Mutations in a minibinder against ribosomal protein bL25

The target is large ribosomal subunit protein bL25 from Candidatus Cloacimonadota.

Target sequence: MIFTLEAQTRKTLKKSDLTQLRAQGIIPAVLYGPNVDTKSISINQAEFMRCYKKSFTELAFYEIHVDGKKYHTILKDKLIHPVRRDFLHLDFQVIPTEVEMEFELPINYIGEAEGIKEGGFVDIVQRTVKVVCQATNLPDNITVDLSPLHIGDAVRIKDLIQGEWVYSDDEEEVLVVVHAQVEEEEEAEEGEEGLGEGAEAEAAGGAEAETTEE

Starting binder sequence: NLAVELYREMREEEEEEIEERLEEMYEEEEDDPEERFLVRVKIRAKYWKELMKEIKRERKRRKRQQ

The predicted pose of the binder on its target:
Amino acid sequence: MIFTLEAQTRKTLKKSDLTQLRAQGIIPAVLYGPNVDTKSISINQAEFMRCYKKSFTELAFYEIHVDGKKYHTILKDKLIHPVRRDFLHLDFQVIPTEVEMEFELPINYIGEAEGIKEGGFVDIVQRTVKVVCQATNLPDNITVDLSPLHIGDAVRIKDLIQGEWVYSDDEEEVLVVVHAQVEEEEEAEEGEEGLGEGAEAEAAGGAEAETTEE
Amino acid sequence: NLAVELYREMREEEEEEIEERLEEMYEEEEDDPEERFLVRVKIRAKYWKELMKEIKRERKRRKRQQ
Repeated sequence: MIFTLEAQTRKTLKKSDLTQLRAQGIIPAVLYGPNVDTKSISINQAEFMRCYKKSFTELAFYEIHVDGKKYHTILKDKLIHPVRRDFLHLDFQVIPTEVEMEFELPINYIGEAEGIKEGGFVDIVQRTVKVVCQATNLPDNITVDLSPLHIGDAVRIKDLIQGEWVYSDDEEEVLVVVHAQVEEEEEAEEGEEGLGEGAEAEAAGGAEAETTEE
Repeated sequence: NLAVELYREMREEEEEEIEERLEEMYEEEEDDPEERFLVRVKIRAKYWKELMKEIKRERKRRKRQQ
């Protein structure tokens, strides 16, 4: 997913000046790339925060507008205050669109596995997958439908959707598997526990509670 | 993929240089979180530029061999 942010060039400033910028709702940042000299820039905090909140579940790119030029970037790093949790500084790295690079994409697991209805549970082994492609051809995530999975079934890298990218992880790597439920072995002892009339039932608290209801 | 292998190799060198510079700053008692962040950015920008140069150089070399 691609967000657009407006930025303004700033001078390299002292700590007190940067604190004043932050008080005005502006985050200092740095922009750099292979054919771009490192730039000190300023970005609106509210606009960035709006984009950042949406980026937790999808790979995000930022189109930074500075001095009439557009830069295709990723948020490479961020400095967050340990107590206040506000953004102190941002690092935007320009990504060339003509070069294939490796990216780590989140996996979007959807649906409810049939194995759950059979008493199993879903074991998600890997939440991201590595792909090689040009930045312009990347999807926001890779979707895996769990619905057809039964107990003992797994999804591997080789089972993933194909596109204008190549998976760099081993094709036999397991992403998700449906296991049999361990608690099923304990159900054979449920009758021995006899919890309906055990020690707590002999305390008569449940019987008295029911009579007061009526 | 060549770009991925070059990236991994230069990333290791980048992290080593970052650690060395941060340790020097700590020993000089100039340990400020924002200055550490900016030092990391500066070194990262250097290696990013070098990486892209190496990728472009290798691509040209492969075209001549075709």

All structures and binding outcomes here are computational predictions, and none has been measured.

1. The binder mutations R40→A and A45→V are strongly disfavored by the calculation. In the parent sequence, both sit in helix 2, where R40 only grazes target D77 and A45 rests against target Y32. The mutant has no reliably modelled binding position. Branched valine may crowd the tyrosine, though its effect cannot be separated from removal of the arginine. The starting design remains the parent.

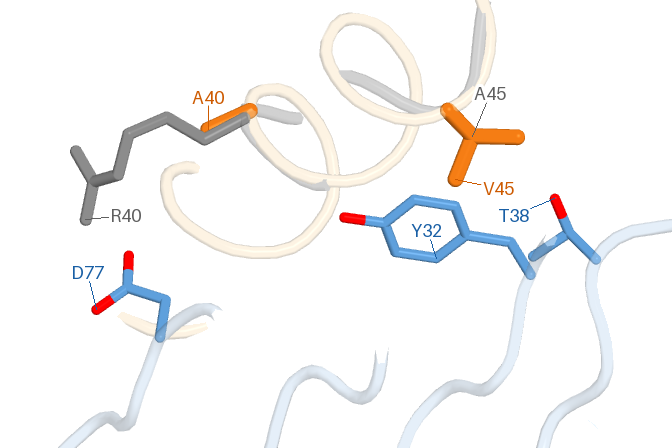
Binder A45→V and R40→A are overlaid on the parent's pose near target Y32, T38 and D77, with old side chains gray, new ones orange and target residues blue. Only one of the repeated predictions is pictured each time, with dashes for its possible hydrogen bonds; a bond that most other predictions lack is treated as absent in the text.

2. V41→T with K49→E gives a large predicted loss. In helix 2 of the parent, V41 lies against target V30, Y32 and D91, and K49 meets target P34. The mutant cannot be placed with confidence. Threonine brings a hydroxyl to a partly nonpolar patch and glutamate reverses a charge, so either could be responsible.

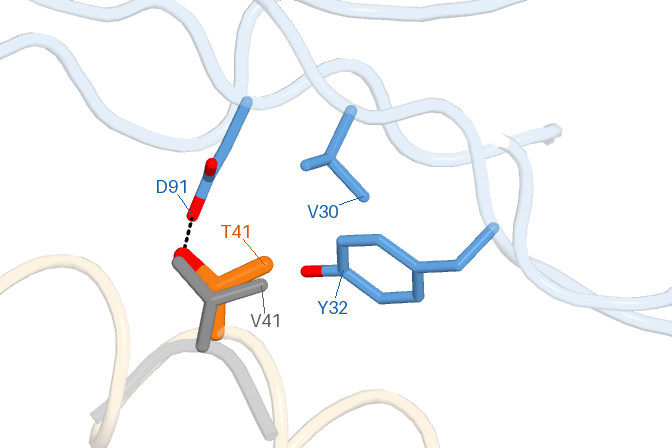
Binder V41→T is shown with target V30, Y32 and D91.

3. V4→A with W48→F leaves predicted binding about the same. In binder helix 1, alanine keeps the contact with target V132 but no longer reaches E102. In helix 2, phenylalanine still covers target Y32, G33, P34, Q93 and M101, while giving up I95 and tryptophan's hydrogen bond to the V94 backbone. A smaller aromatic ring seems able to do much of the same work. The parent sequence is kept.

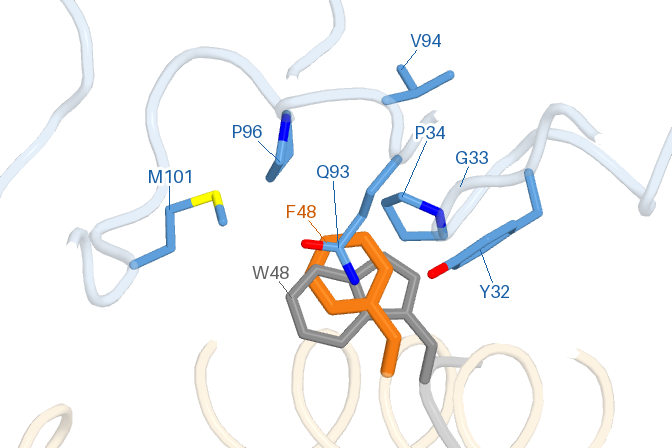
Binder W48→F is shown among target Y32, P34, Q93, V94 and M101.

4. The calculation strongly disfavors L38→F with W48→N. Binder F38 retains leucine's contact with target H89 and adds L18, but binder N48 only skims the surface that tryptophan covered. Binder F37 also loses target L90 and D91. A short, polar amide is plausibly a poor substitute for a broad ring, although the bulkier residue at 38 may contribute.

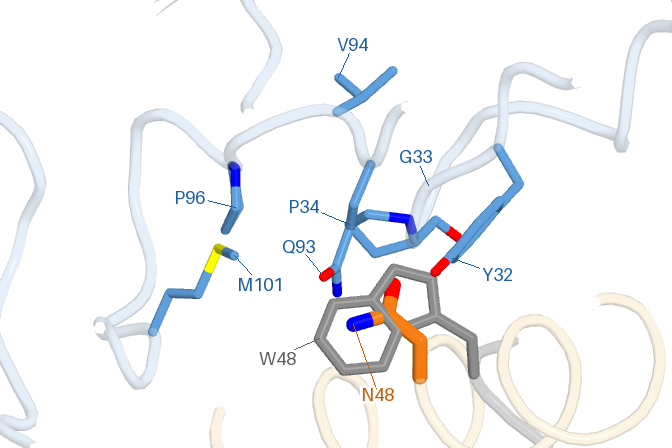
Binder W48→N is shown beside target Y32, G33, P34 and Q93.

5. E34→Q with R44→Y is a large predicted loss. In the parent, E34 forms a salt bridge with target R22, while R44 pairs with target D77 and D91 and lies along Y32 and K76. No dependable complex emerges for the mutant. Both replacements are neutral, which suggests a cost from losing complementary charges along helix 2.

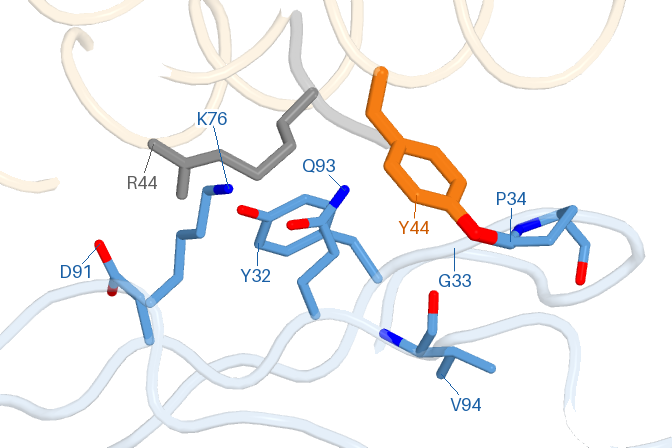
Binder R44→Y is shown with target Y32, K76, D91 and Q93.

6. The mutant carrying F37→M and W48→F is disfavored by the calculation. Binder M37 keeps target D77, K78, L79, H89 and D91 but loses L90, and binder F48 again lacks the hydrogen bond to target V94. New contacts elsewhere, including binder K56 with target V99, apparently do not compensate. Flexible methionine may fill its site less well than a flat ring, but it is not tested alone.

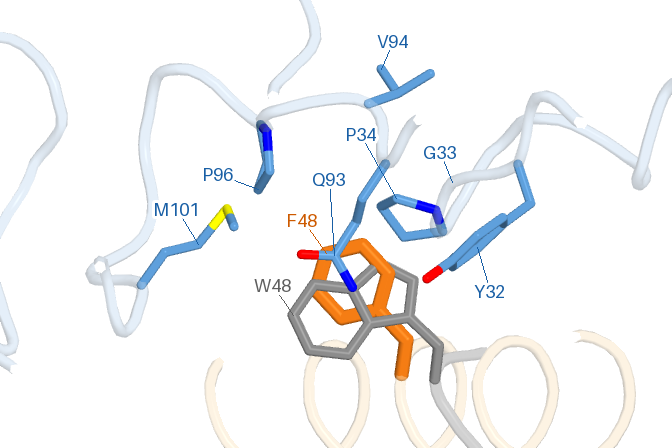
Binder W48→F is shown against target Y32, P34, V94 and M101.

7. Combining N1→Y, Y7→N and F37→Y brings a large predicted loss. The parent's N1 and Y7 hardly reach the target, whereas its F37 nestles among target D77 to L79 and H89 to D91. The added hydroxyl might be hard to accommodate there, but the mutant's placement is too uncertain to show which mutation matters.

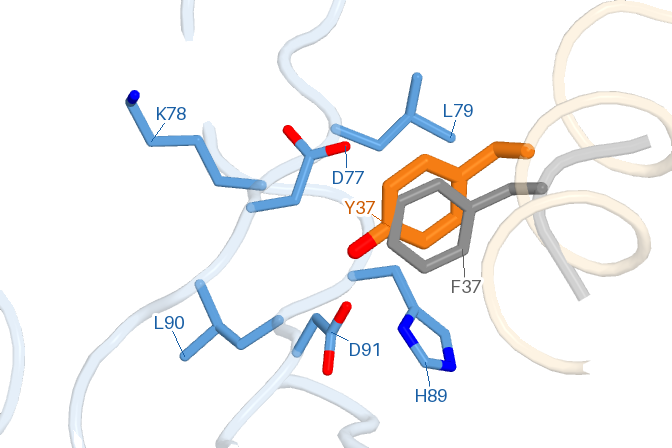
Binder F37→Y is shown among target D77, K78, L79, H89, L90 and D91.

8. Y7→W with W48→F is favored by the calculation. Where binder Y7 only brushed target K76, W7 lies against target M101, E102 and V132 and hydrogen bonds to the E100 backbone. Binder F48 loses target I95 and the V94 hydrogen bond but adds P96, and binder V4 and R8 both gain target S168. The indole, with its broad face and NH donor, may anchor helix 1 more firmly, though the gain belongs to the pair. This mutant becomes the parent sequence.

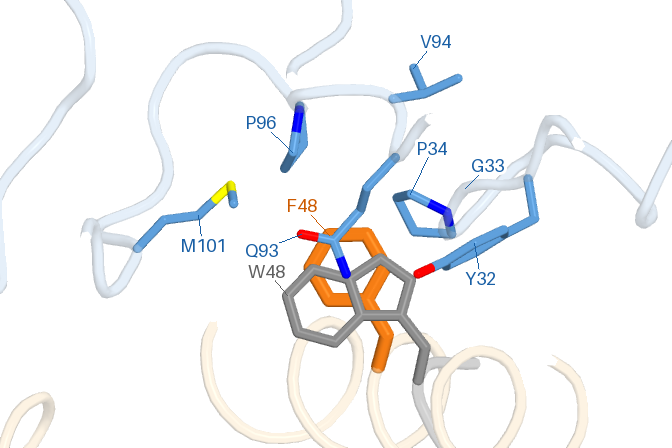
Binder W48→F is shown with target Y32, P34, Q93, P96 and M101.

9. F37→M, R44→G and R59→I together are strongly disfavored by the calculation. They remove the binder's ring beside target L79 and H89, its salt bridges to target D77 and D91, and the arginine that hydrogen bonds to the target E98 backbone. The mutant finds no convincing bound arrangement. Beyond these losses, glycine could destabilize helix 2.

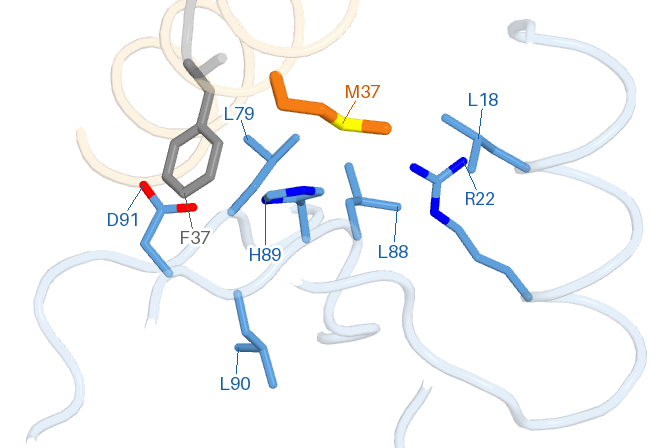
Binder F37→M is shown near target L79, H89, L90 and D91.

10. A large predicted loss follows from R44→I, K49→E and R59→V. In the parent, R44 pairs with target D77 and D91, K49 pairs with target D37, and R59 bonds to the target E98 backbone. The mutant's contacts cannot be assigned reliably. Removing positive side chains and adding a negative one probably suits this acidic surface poorly.

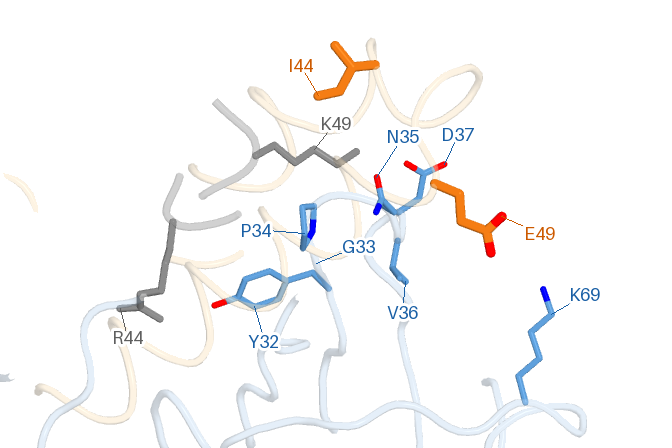
Binder R44→I and K49→E are overlaid on the parent's pose near target Y32, P34, D37 and K69.

11. Combining L6→M, F37→H and V41→W brings a predicted gain. Binder residue 6 has no lasting target contact before or after. Binder H37 keeps most of phenylalanine's neighbors, losing target L90 but adding a hydrogen bond to D91. Binder W41 retains target V30 and D91 and trades Y32 for T38. Meanwhile, binder R44 loses target Y32 and its D91 salt bridge, and binder L38 leaves target H89. A polar ring beside the aspartate and a larger ring nearby may outweigh those losses. All three mutations enter the parent sequence.

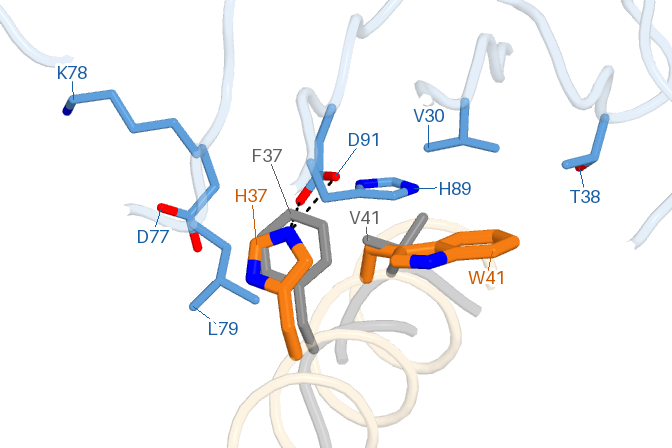
Binder F37→H and V41→W are shown with target V30, T38, D77, H89 and D91.

12. The calculation disfavors E34→D with R40→H. Binder D34 preserves the salt bridge to target R22 but touches L18 in place of L79. Binder H40 loses arginine's marginal contact with target D77. Since the bridge survives, the longer reach of glutamate or the positive charge at 40 may matter too.

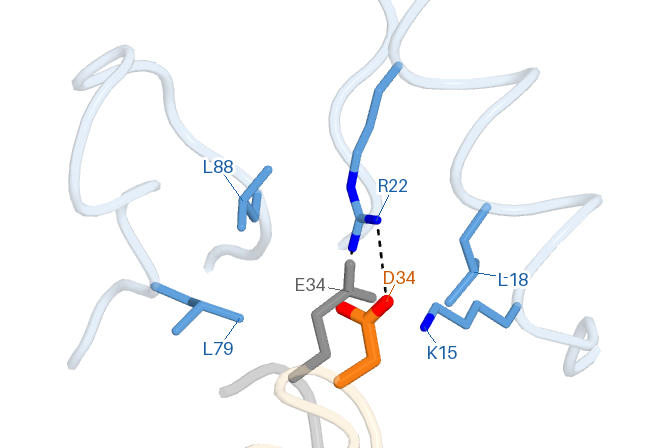
Binder E34→D is shown near target K15, L18, R22 and L79.

13. F48→Y with I55→V is essentially neutral in the calculation. Binder Y48 keeps the ring's contacts and restores a hydrogen bond to the target V94 backbone, while binder V55 meets target V99 as isoleucine did. The new bond may only repay the cost of taking a hydroxyl out of water, or the smaller valine may offset it. Neither mutation is carried forward.

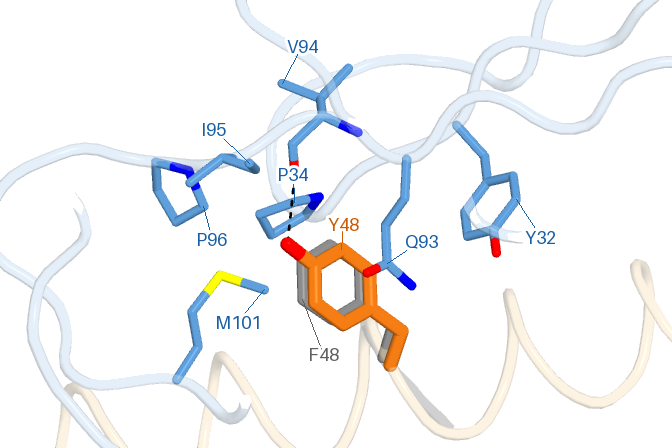
Binder F48→Y is shown with target Y32, P34, Q93, V94 and M101.

14. R8→E, A45→T and F48→I produce a large predicted loss. In the parent, R8 hydrogen bonds to the target S168 backbone, and A45 and F48 both adjoin target Y32. No trustworthy placement is found for the mutant. Threonine and isoleucine branch close to the backbone and may fit poorly around that tyrosine, while glutamate puts negative charge near an acidic stretch of the target.

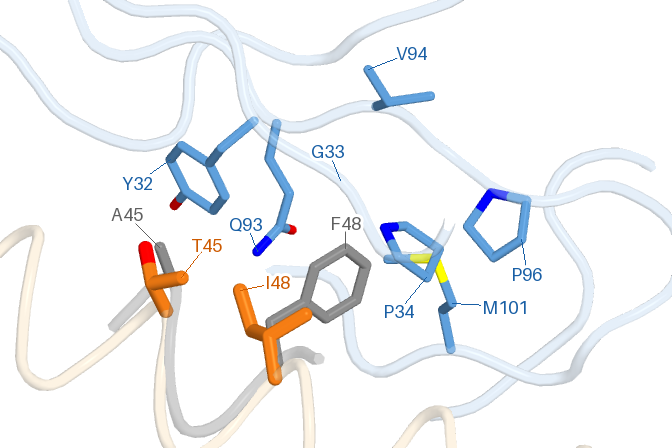
Binder F48→I and A45→T are overlaid on the parent's pose beside target Y32, P34, Q93 and M101.

15. W7→F with R11→Y is strongly disfavored by the calculation. Binder F7 still touches target M101, E102 and V132 but loses the hydrogen bond to the E100 backbone. Binder R11 formed a salt bridge with target E102, despite lying near the positive K130, whereas Y11 makes no persistent contact. Binder R44 also loses target K76. Helix 1 appears to need polar interactions as well as ring packing.

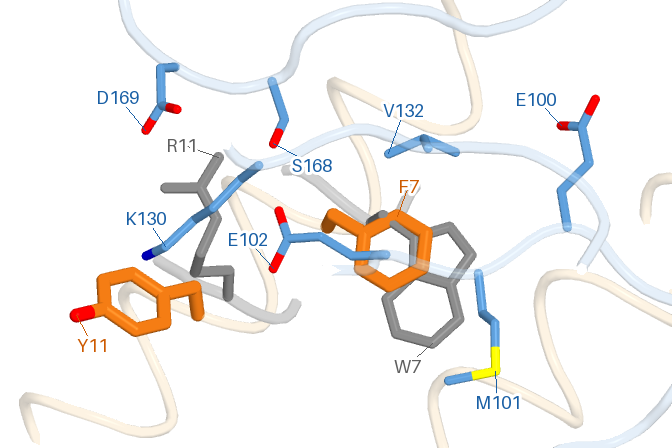
Binder W7→F and R11→Y are shown with target E100, M101, E102, K130 and V132.

16. The calculation favors M52→V with I55→L. Toward the end of helix 2, binder V52 keeps target P34 and exchanges V99 for P96, while binder L55 maintains the contact with target V99. Binder F48 also picks up target P96. A snugger nonpolar fit around the two prolines may explain the result. Both mutations join the parent sequence.

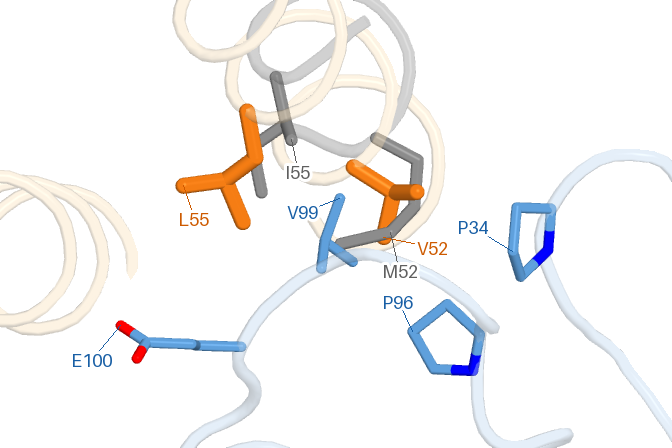
Binder M52→V and I55→L are shown beside target P34, P96, V99 and E100.

17. V4→Y, E34→L and F48→M give a large predicted loss. In the parent, V4 fits against target V132, V166 and S168, E34 pairs with target R22, and F48 covers the patch around target Y32 and P34. The mutant's binding position is unresolved. Extra bulk, a lost charge and a missing ring are all possible causes.

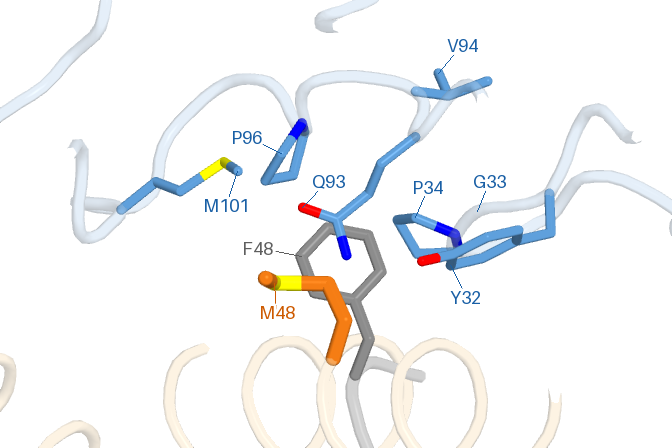
Binder F48→M is overlaid on the parent's pose among target Y32, P34, Q93, P96 and M101.

The best design is mutant 16, which carries L6→M, Y7→W, F37→H, V41→W, W48→F, M52→V and I55→L. It shows a large predicted gain over the start, and its interface is modelled with confidence.

Final binder sequence: NLAVEMWREMREEEEEEIEERLEEMYEEEEDDPEERHLVRWKIRAKYFKELVKELKRERKRRKRQQ

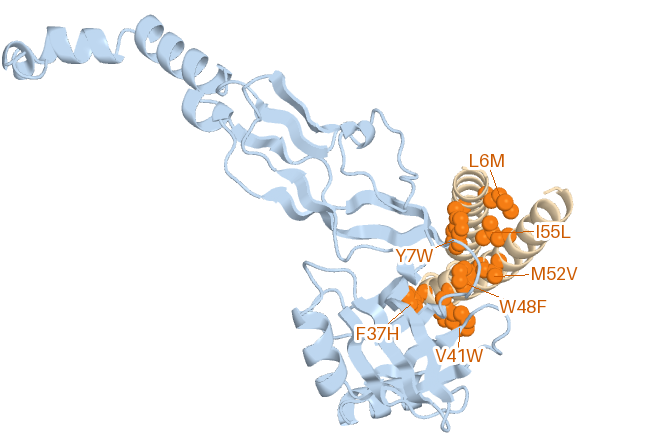
The whole final complex is shown with the target pale blue, the binder pale orange and the side chains that differ from the start as orange spheres.

Because the mutations come in groups, preferences at single positions are inferences. On binder helix 1, the predictions favor tryptophan at 7, which both covers target M101, E102 and V132 and bonds to the E100 backbone. It is flanked by a small nonpolar residue at 4 and by arginines at 8 and 11, which engage target S168 and E102.

On binder helix 2, they favor histidine at 37 together with tryptophan at 41 around target D91, a small alanine at 45 against target Y32, and an aromatic ring at 48, where phenylalanine, tyrosine and tryptophan all appear workable. Valine at 52 and leucine at 55 suit target P34, P96 and V99. Charged residues complete the modelled interface: binder D32 and E34 pair with target K15 and R22, binder R44 pairs with target D77, and binder K49 and R59 hydrogen bond to target T38 and the E98 backbone.

The predictions disfavor combinations that remove the ring at binder position 37 or 48, put tyrosine at 37, enlarge A45, shorten or neutralize E34, replace R44, reverse the charge of R8 or K49, or strip the polar contacts from W7 and R11.